# Nanobody substitutions at the surface of Borreliella burgdorferi ParB

A loop glutamine, set between a leucine and a proline, gave this site a polar point amid nonpolar side chains. The target was the probable chromosome-partitioning protein ParB from Borreliella burgdorferi, and the binder was a nanobody. All structures and outcomes here were computational predictions, untested by experiment.

Target sequence: MDGVFKMIDIHLLDIDNDQPRKSVSLVELEELSISIKENGILQPLIVCKANDRYKIIVGERRFRAAKLIQLTNIPVIEVDIKESCKDFMPLVENIQRENFTPVEEAYAYKNIMNKYSLTQKDLSEKIGKSRTYISNLVRILDLEQEILNAIHRKEISFGHAKVILSLKDRQDRYNLYLIILKKKFSVRDAEKYVKNFSKSIVKKRELEQDPFLNNIKEFLFDKIQTKIDIKGNQNKGKIEIEYFTAGDLKRIVSLFGHSS

Starting nanobody: QVQLQESGGGLVQPGGSLRLSCAASGFILNVYTLSWVRQAPGEGREWVSAIFFILSIKYYADSVKGRFTIARDNVKNTLYLLMDSLKSDDTAVYYCARFPDDDGLDLELAIWGQGTQVTVSS

This is the structural model for those sequences.
């Protein structure tokens, strides 16, 4: 899609006044105004023509900054968005027509939701995708850059990304990502790994519930009269003693012969 | 660790061609608006071309339209400027830049490469 470069009178440019936006700090806007005053608008705004006026599609911050310093002529790229430029649906149609990767699609929908102050529910109702699809898609943006790059390059699939996200710990996510690449796991293989991973954690906790250690925990509780937790096994571990006041701390240490 | 690095500049005769490259590291190039900007000796910066994310739209300044082509390679995470029919007026340092221009995102500072020199002389 190509656009036409023009210099447009700022008074012919419109923003969507009916849609609340995420707040932009006045300080940040003033800093942008200073840059524009010194350098001009280096990157044109994207607009579409509506009657004898222009609606801003991209560049609302630059428009607002330009207004603060009272610029009169704004560099724009006029694009021909089919039908009209009345809402965000032409943008959604372009995203769906293009061959976007999951990462590109996720960023695009996030940008639209932010620009038009939409919830994931609002967007799902408008575009005919499930709320779950949008939620999963946007969540992949929380992954580390290396994993995002792999999804973008199709080295791992969106299905793999969803399995990685099912792990809560970031190091566990990264480890699964590396295993997927090294052993060329299918999505099903990755799912089995996560299932067995959860079972391994449960089995480790069951082993940490050693009756011998429980007896020691109860013994220590009877002596100290505060919460005792034991982590580890008979050969190596930690004993944790919880105190809630300075008085508790002094009392506990006095049991070991410390005079306070 | 967000970086842009230009390469591919050099000396070329009028009518010649060059391909500039801008390698991105630390971010996925395709999900941002990216621009080529040039600065001739003793002059201000001049916007040359941009590629915008959501609409997948390519733009060119009138001075280069029909002669320059902006492109990107998702696999290499690299932006290109293919320059044909070069004129002496095209002599400048060429920069790639990522501008904070998406109204739906938090404000970010522009990220510039170091630049690559293009010289067109007979």
């Amino acid at each position: 899609m190509d656009g036409v470069f023009k210099m447009i009178d700022i008074h012919l440019l419109d923003i969507d006044n009916d849609q609340p936006r995420k707040s932009v700090s006045l300080v940040e806007l003033e800093e942008l105004s200073i840059s524009i005053k010194e350098n001009g608008i280096l990157q044109p705004l994207i607009v579409c023509k509506a009657n004898d006026r222009y609606k801003i599609i991209v560049g609302e911050r630059r428009f607002r900054a330009a207004k603060l310093i009272q610029l009169t002529n704004i560099p724009v790229i006029e694009v021909d968005i089919k039908e009209s430029c009345k809402d965000f649906m032409p943008l959604v149609e372009n995203i769906q027509r293009e061959n976007f990767t999951p990462v590109e699609e996720a960023y695009a929908y996030k940008n639209i939701m932010n620009k038009y102050s939409l919830t994931q529910k609002d967007l799902s109702e408008k575009i005919g995708k499930s709320r779950t699809y949008i939620s999963n898609l946007v969540r992949i943006l929380d992954l580390e850059q290396e994993i995002l790059n792999a999804i973008h390059r199709k080295e791992i699939s969106f299905g793999h990304a969803k399995v990685i996200l099912s792990l809560k710990d970031r190091q566990d996510r990264y480890n699964l990502y590396l295993i997927i690449l090294k052993k060329k796991f299918s999505v099903r293989d990755a799912e089995k790994y996560v299932k067995n991973f959860s079972k391994s954690i449960v089995k480790k906790r069951e082993l940490e519930q050693d009756p011998f250690l429980n007896n020691i925990k109860e013994f220590l509780f009877d002596k100290i009269q505060t919460k005792i937790d034991i982590k580890g096994n008979q050969n190596k571990g930690k004993i944790e003693i919880e105190y809630f006041t300075a008085g508790d701390l002094k009392r506990i240490v006095s049991l070991f012969g410390h005079s306070s | 660790q967000v970086q842009l690095q230009e390469s591919g500049g050099g000396l070329v005769q009028p009518g010649g061609s060059l391909r500039l490259s801008c390698a991105a590291s630390g971010f996925i190039l395709n999900v941002y608006t990216l621009s080529w900007v040039r600065q001739a000796p003793g002059e201000g910066r001049e916007w040359v071309s941009a590629i915008f994310f959501i609409l997948s739209i390519k733009y060119y300044a009138d001075s280069v339209k029909g002669r320059f082509t902006i492109a990107r390679d998702n696999v290499k995470n690299t932006l290109y400027l293919l320059m044909d029919s070069l004129k002496s007026d095209d002599t400048a340092v060429y920069y790639c830049a990522r501008f904070p221009d998406d109204d739906g995102l938090d404000l970010e500072l522009a990220i510039w490469g170091q630049g690559t020199q293009v010289t067109v002389s007979s």

Residues were numbered sequentially along each chain, without an antibody numbering scheme. At the start, that glutamine, target Gln43, met binder Ser35 and Phe99. The nanobody's CDR1 loop lay against helices bearing target Glu104 and His152, CDR2 covered nonpolar target residues including Ile46, Ile77 and Leu91, and CDR3 reached target Arg21 and Lys115.

## 1. I57V and L105D

The candidate combined I57V in CDR2 with L105D in CDR3, and the predicted effect was strongly positive. Binder Val57 kept the isoleucine's contacts with target Met1 and Val79. Binder Leu105 had lacked a steady partner, whereas Asp105 lay against target Leu32 and formed a salt bridge with target Arg62. That charge pair seemed the likelier source of the gain, although neither substitution was tried alone. This candidate became the parent sequence.

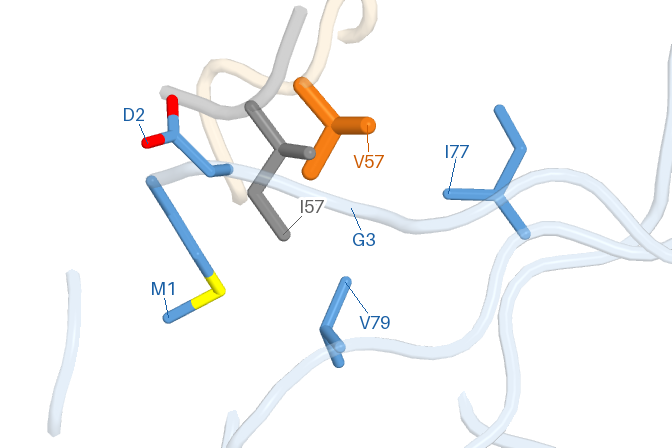
I57V near target Met1, Ile77 and Val79, with the old side chain gray, the new one orange and target residues blue. Each close-up shows one of several predicted models, with close polar atoms joined by dashes; a bond that most other predictions lack is treated as absent in the text.

## 2. I28L, L55G and E108A

Together, I28L in CDR1, L55G in CDR2 and E108A in CDR3 had a large negative predicted effect. In the parent sequence, Ile28 rested against target Val103, Leu148, Asn149 and His152, and binder Leu55 against target Ile46, Ile57 and Leu91. Binder Glu108 had no consistent partner. The candidate could not be placed reliably, so its contacts were unknown. Glycine may have left a hydrophobic space empty, but the substitutions could not be separated. None was kept.

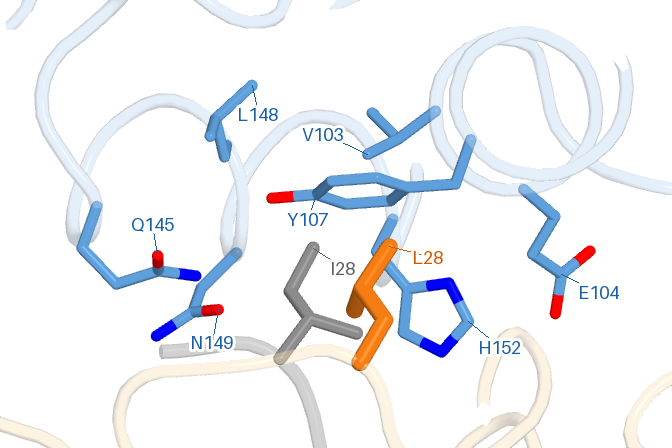
I28L with target Val103, Leu148, Asn149 and His152.

## 3. I28L

With I28L alone, the predicted effect was strongly negative. Binder Leu28 still reached target Val103, Asn149 and His152 but lost Leu148. Farther away, binder Ile54 lost target Ile95 and Ala108, and binder Leu55 lost target Ile46. Leucine and isoleucine differ only in branching, so the result suggested that these helices selected for shape as well as hydrophobicity. The parent sequence kept Ile28.

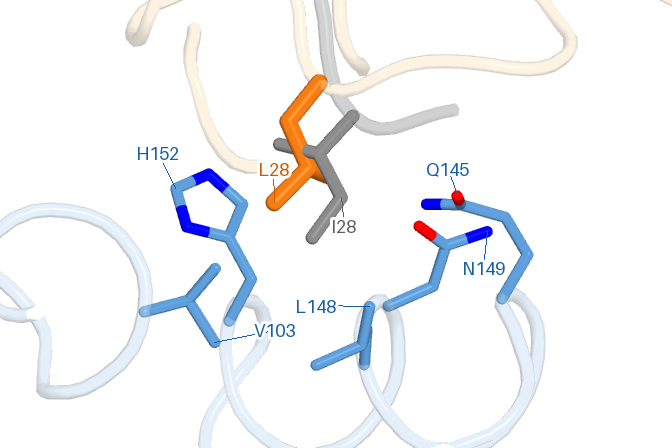
I28L beside target Val103, Gln145, Leu148 and His152.

## 4. Y59L and D103N

Pairing Y59L in CDR2 with D103N in CDR3 gave a negative predicted effect. Binder Tyr59 had covered target Phe5, Pro44 and Ile77, while the smaller leucine met Ile46 and Ile77. Binder Asp103 had formed a salt bridge with target Lys115 and hydrogen bonds with target Gly59 and Arg62; neutral Asn103 only grazed target Asn111. Losing either the charge or the ring could have mattered, and both substitutions were dropped.

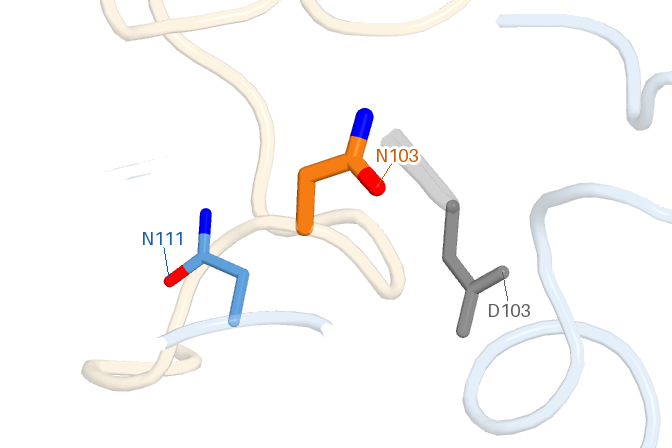
D103N near target Asn111, with the old binder laid onto the new pose.

## 5. L109K

The predicted effect of L109K in CDR3 was positive. Neither leucine nor lysine made steady contact with the target, so the contacts did not explain the gain. A charged side chain may simply have suited a position facing solvent. Lys109 entered the parent sequence.

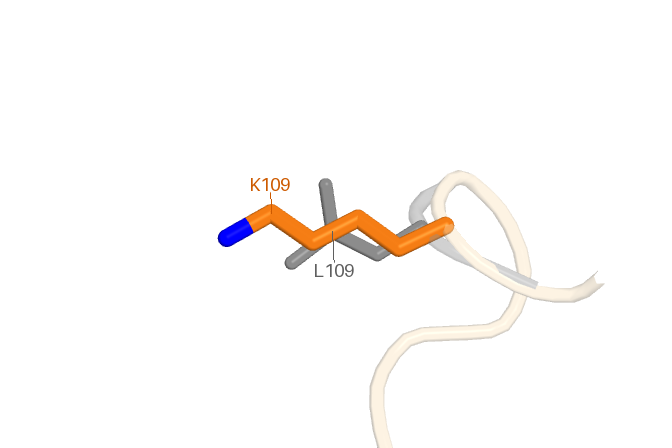
L109K, with no target residue close enough to be drawn.

## 6. I28T and L55Y

For I28T in CDR1 with L55Y in CDR2, the predicted effect was sharply negative. No dependable arrangement of the complex emerged. Threonine put a smaller, polar group at the position that had met target Val103 and Leu148, and tyrosine added bulk at the one facing target Ile46 and Leu91. Either might have disturbed the fit, and the parent sequence stood.

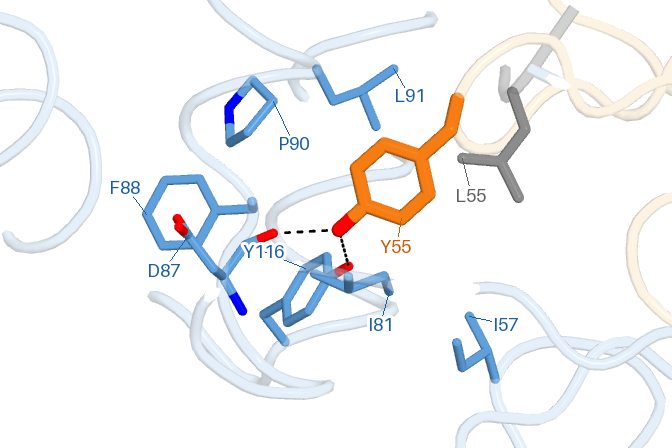
L55Y among target Ile57, Ile81, Pro90 and Leu91.

## 7. L55R and S56Y

The adjacent CDR2 substitutions L55R and S56Y produced a large negative predicted effect. Binder Arg55 kept target Leu91 and reached Met1, but left target Ile46 and Ile57 and lost the backbone hydrogen bond to Asn94. It also brought a positive charge near target Lys115. Binder Tyr56 leaned on target Glu98, giving up the serine's backbone bond to target Met1. Charge in a hydrophobic position was a plausible cause, though not an isolated one. Neither substitution was retained.

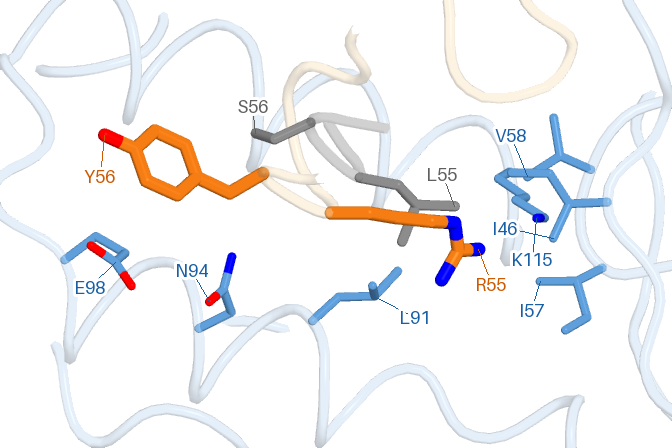
L55R and S56Y with target Ile46, Leu91, Glu98 and Lys115.

## 8. I28L, N30L and V57G

This candidate carried I28L and N30L in CDR1 and V57G in CDR2; its predicted effect was strongly negative. Binder Leu28 met only target Gln145. Binder Leu30 stayed beside target Glu104 but could not hydrogen-bond to it as asparagine had. Without a side chain, binder Gly57 lost target Ile77 and scarcely reached Met1. Since I28L had been very unfavorable alone, the cost of the other two remained uncertain. The parent sequence was unchanged.

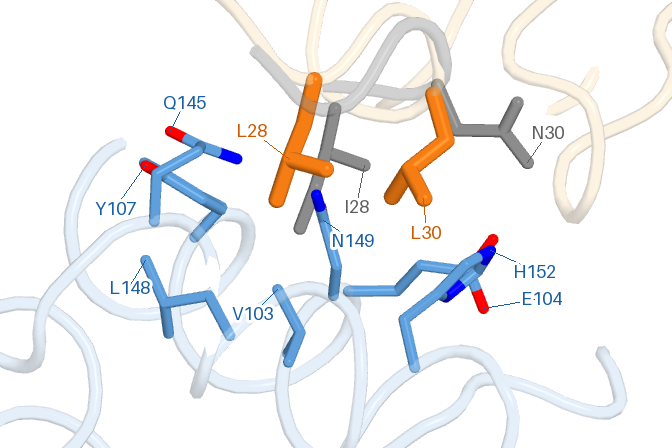
I28L and N30L near target Glu104, Gln145, Leu148 and His152.

## 9. N30G and V31M

When N30G and V31M were made in CDR1, the predicted effect was heavily negative. Binder Gly30 lost the hydrogen bond to target Glu104, while binder Met31 kept the valine's partners, target Glu104 and Tyr107. Binder Ile54 also lost its backbone bond to target Asn94 and its contact with Ile95. Added flexibility or the longer methionine may have unsettled neighboring CDR2. The candidate was set aside.

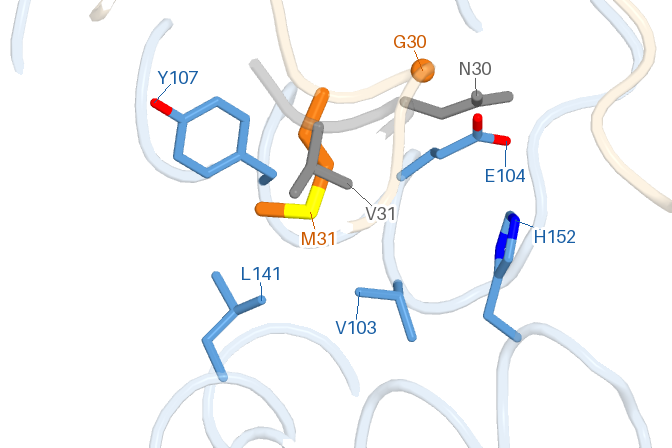
V31M and N30G beside target Val103, Glu104 and Tyr107.

## 10. D103A

On its own, D103A in CDR3 had a negative predicted effect. The aspartate had formed salt bridges with target Arg21 and Lys115, a hydrogen bond to the backbone of target Gly59, and another from its own backbone to target Arg62. Alanine retained only a glancing contact with Arg62. Consistent with the earlier asparagine candidate, this suggested that the basic patch favored a carboxylate. Binder Asp103 stayed.

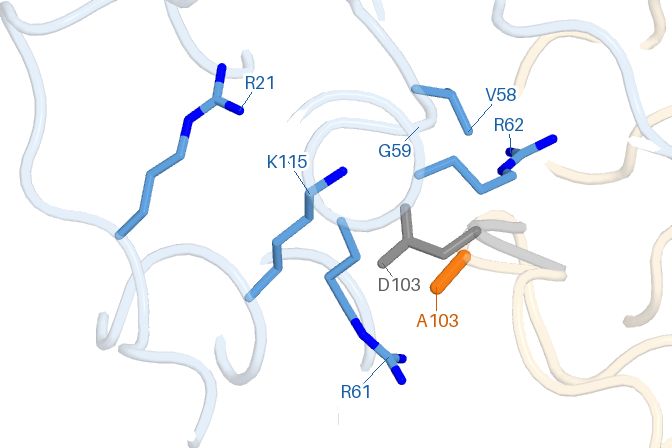
D103A with target Arg21, Gly59, Arg62 and Lys115.

## 11. F52W, S56K and F99W

F52W and S56K in CDR2 came with F99W in CDR3, for a positive predicted effect. Binder Trp52 kept the phenylalanine's contacts with target Ile46 and Ile77 and extended to Gln43 and Pro44. Binder Lys56 traded the backbone bond with target Met1 for contact with target Phe100, which binder Phe53 released. Binder Trp99 only brushed target Gln43, where phenylalanine had sat more closely. The broader ring at position 52 offered a reasonable explanation, but no candidate isolated it. All three joined the parent sequence.

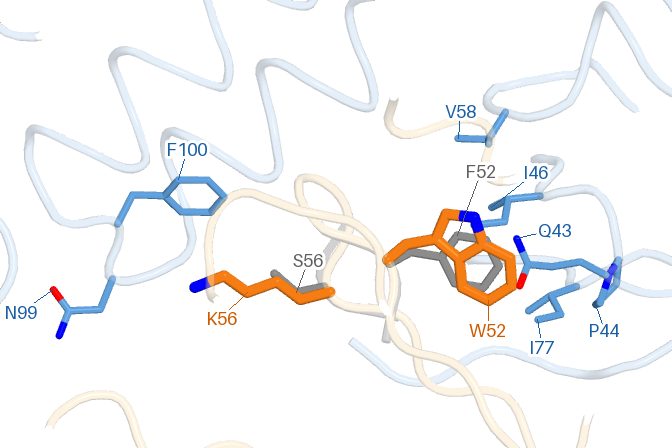
F52W and S56K near target Gln43, Pro44, Ile46, Ile77 and Phe100.

## 12. F53L, L55V and Y59R

Changing CDR2 by F53L, L55V and Y59R had a strongly negative predicted effect. The complex could not be modelled with confidence. Previously, binder Phe53 had lain against target Glu104, Tyr107 and Ala108, binder Leu55 against the cluster around target Leu91, and binder Tyr59 against target Phe5, Pro44 and Ile77. Shrinking two side chains and charging the third probably eroded this largely nonpolar surface. Nothing was carried forward.

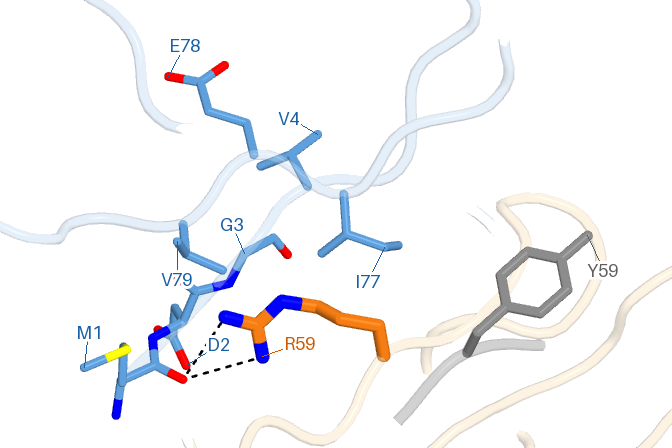
Y59R with target Met1, Ile77, Glu78 and Val79.

## 13. L55Y

As a single substitution, L55Y gave a large negative predicted effect. Binder Tyr55 kept target Ile57, Leu91 and the backbone bond to Asn94, and added target Ile81 and Pro90, but lost Ile46. Touching more residues therefore did not make a better design. The rigid ring and its hydroxyl may have fitted poorly in a space suited to leucine, which remained in the parent sequence.

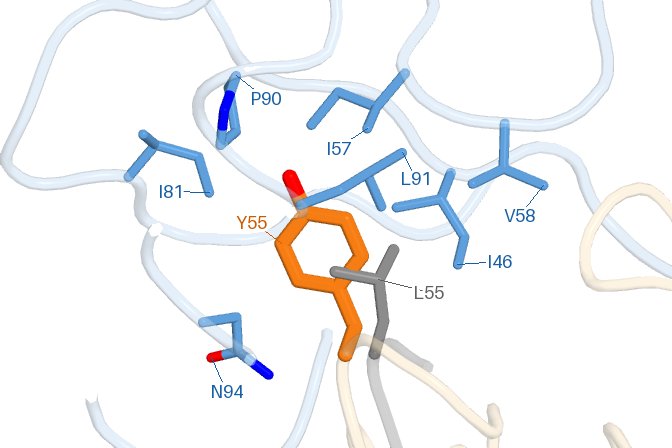
L55Y amid target Ile46, Ile57, Ile81, Pro90, Leu91 and Asn94.

## 14. N30H

The predicted effect of N30H in CDR1 was essentially neutral. Binder His30 gave up the asparagine's hydrogen bond to target Glu104 and rested against target His152. Meanwhile, binder Lys56 gained a salt bridge to that glutamate, perhaps compensating. The parent sequence retained Asn30.

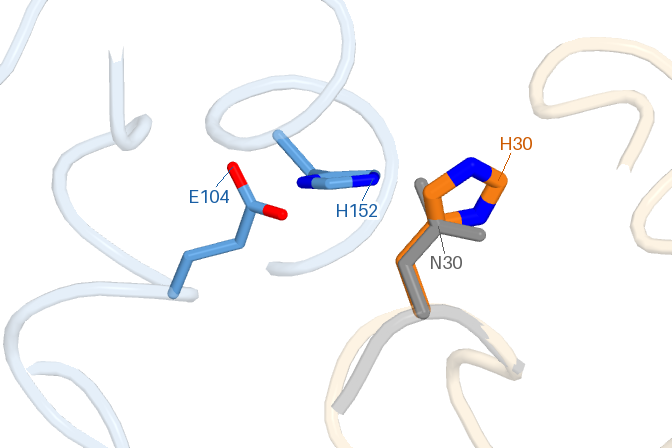
N30H with target Glu104 and His152.

## 15. G104H

G104H in CDR3 had a negligible predicted effect. Binder His104 preserved the glycine's backbone hydrogen bond to target Gln43 and added packing against it, while binder Asp105 lost its salt bridge with target Arg62. The gain and loss may have cancelled, and the substitution was not adopted.

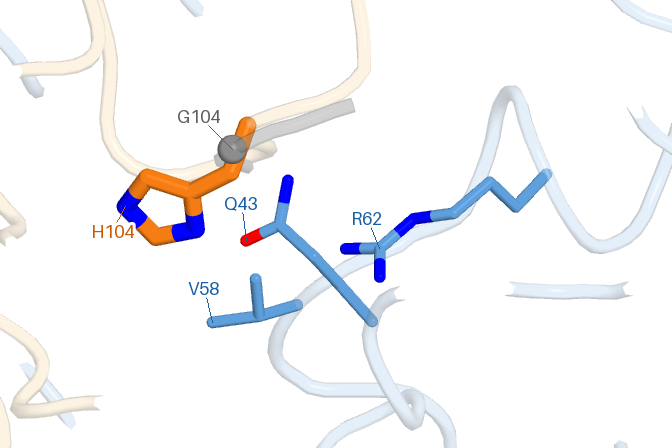
G104H beside target Gln43, Val58 and Arg62.

## 16. G26N, F27Y and S35N

With G26N, F27Y and S35N in CDR1, the predicted effect was strongly negative. Binder positions 26 and 27 had only skimmed target Gln145; now Asn26 made a backbone hydrogen bond to target Asn149, and Tyr27 settled against target Gln145. Binder Asn35 still hydrogen-bonded to target Gln43. However, the nanobody shifted, and target Pro44 and Ile77 passed from binder Trp52 to framework Trp47. That rearrangement may have outweighed the local gains, although no single substitution could be blamed. All three were discarded.

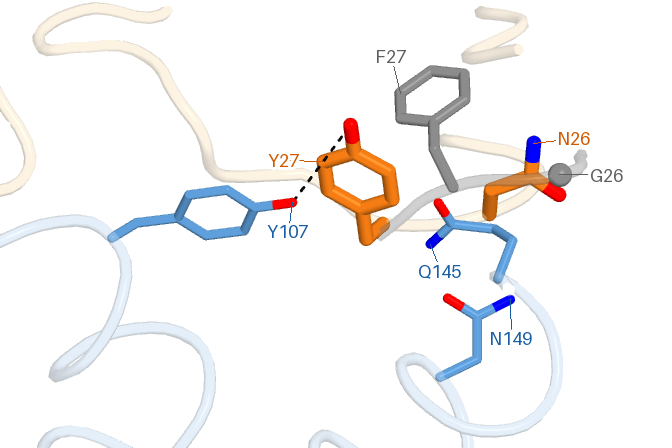
F27Y and G26N near target Tyr107, Gln145 and Asn149.

## The resulting design and the target's preferences

The best design was candidate 11, carrying F52W, S56K, I57V, F99W, L105D and L109K. Relative to the start, the predicted effect was strongly positive, and the interface was modelled with confidence.

Final nanobody: QVQLQESGGGLVQPGGSLRLSCAASGFILNVYTLSWVRQAPGEGREWVSAIWFILKVKYYADSVKGRFTIARDNVKNTLYLLMDSLKSDDTAVYYCARWPDDDGDDLEKAIWGQGTQVTVSS

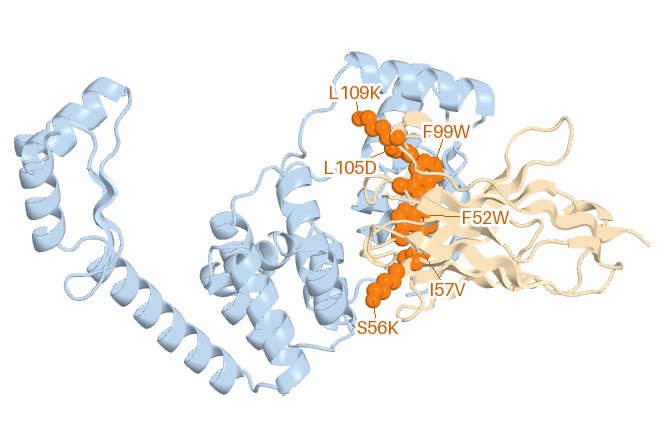
The final complex, with the target pale blue, the binder pale orange and side chains that differ from the start as orange spheres.

The predictions favored a closely fitted hydrophobic CDR2. Aromatic binder residues Trp52 and Tyr59 covered the region around target Pro44 and Ile77, and binder Phe53 met target Tyr107. Aliphatic binder residues Ile54 and Leu55 lay against target Leu91 while their backbones bonded to target Asn94. In CDR1, isoleucine was preferred at position 28, against target Leu148 and His152.

Around this core, the predictions favored acidic side chains at binder positions 103 and 105, facing target Lys115, Arg61 and Arg62. Target Gln43 kept hydrogen bonds with binder Ser35, Trp47 and the Gly104 backbone. Histidine was tolerated at binder positions 30 and 104, and lysine was preferred to leucine at position 109, which had no steady contact.

The clearest changes to avoid, each unfavorable alone in the predictions, were altered branching at binder position 28, tyrosine at 55 and removal of the carboxylate at 103. Candidates that introduced glycine at contact positions or replaced binder Tyr59 also fared poorly, though those changes were only seen in combination with others.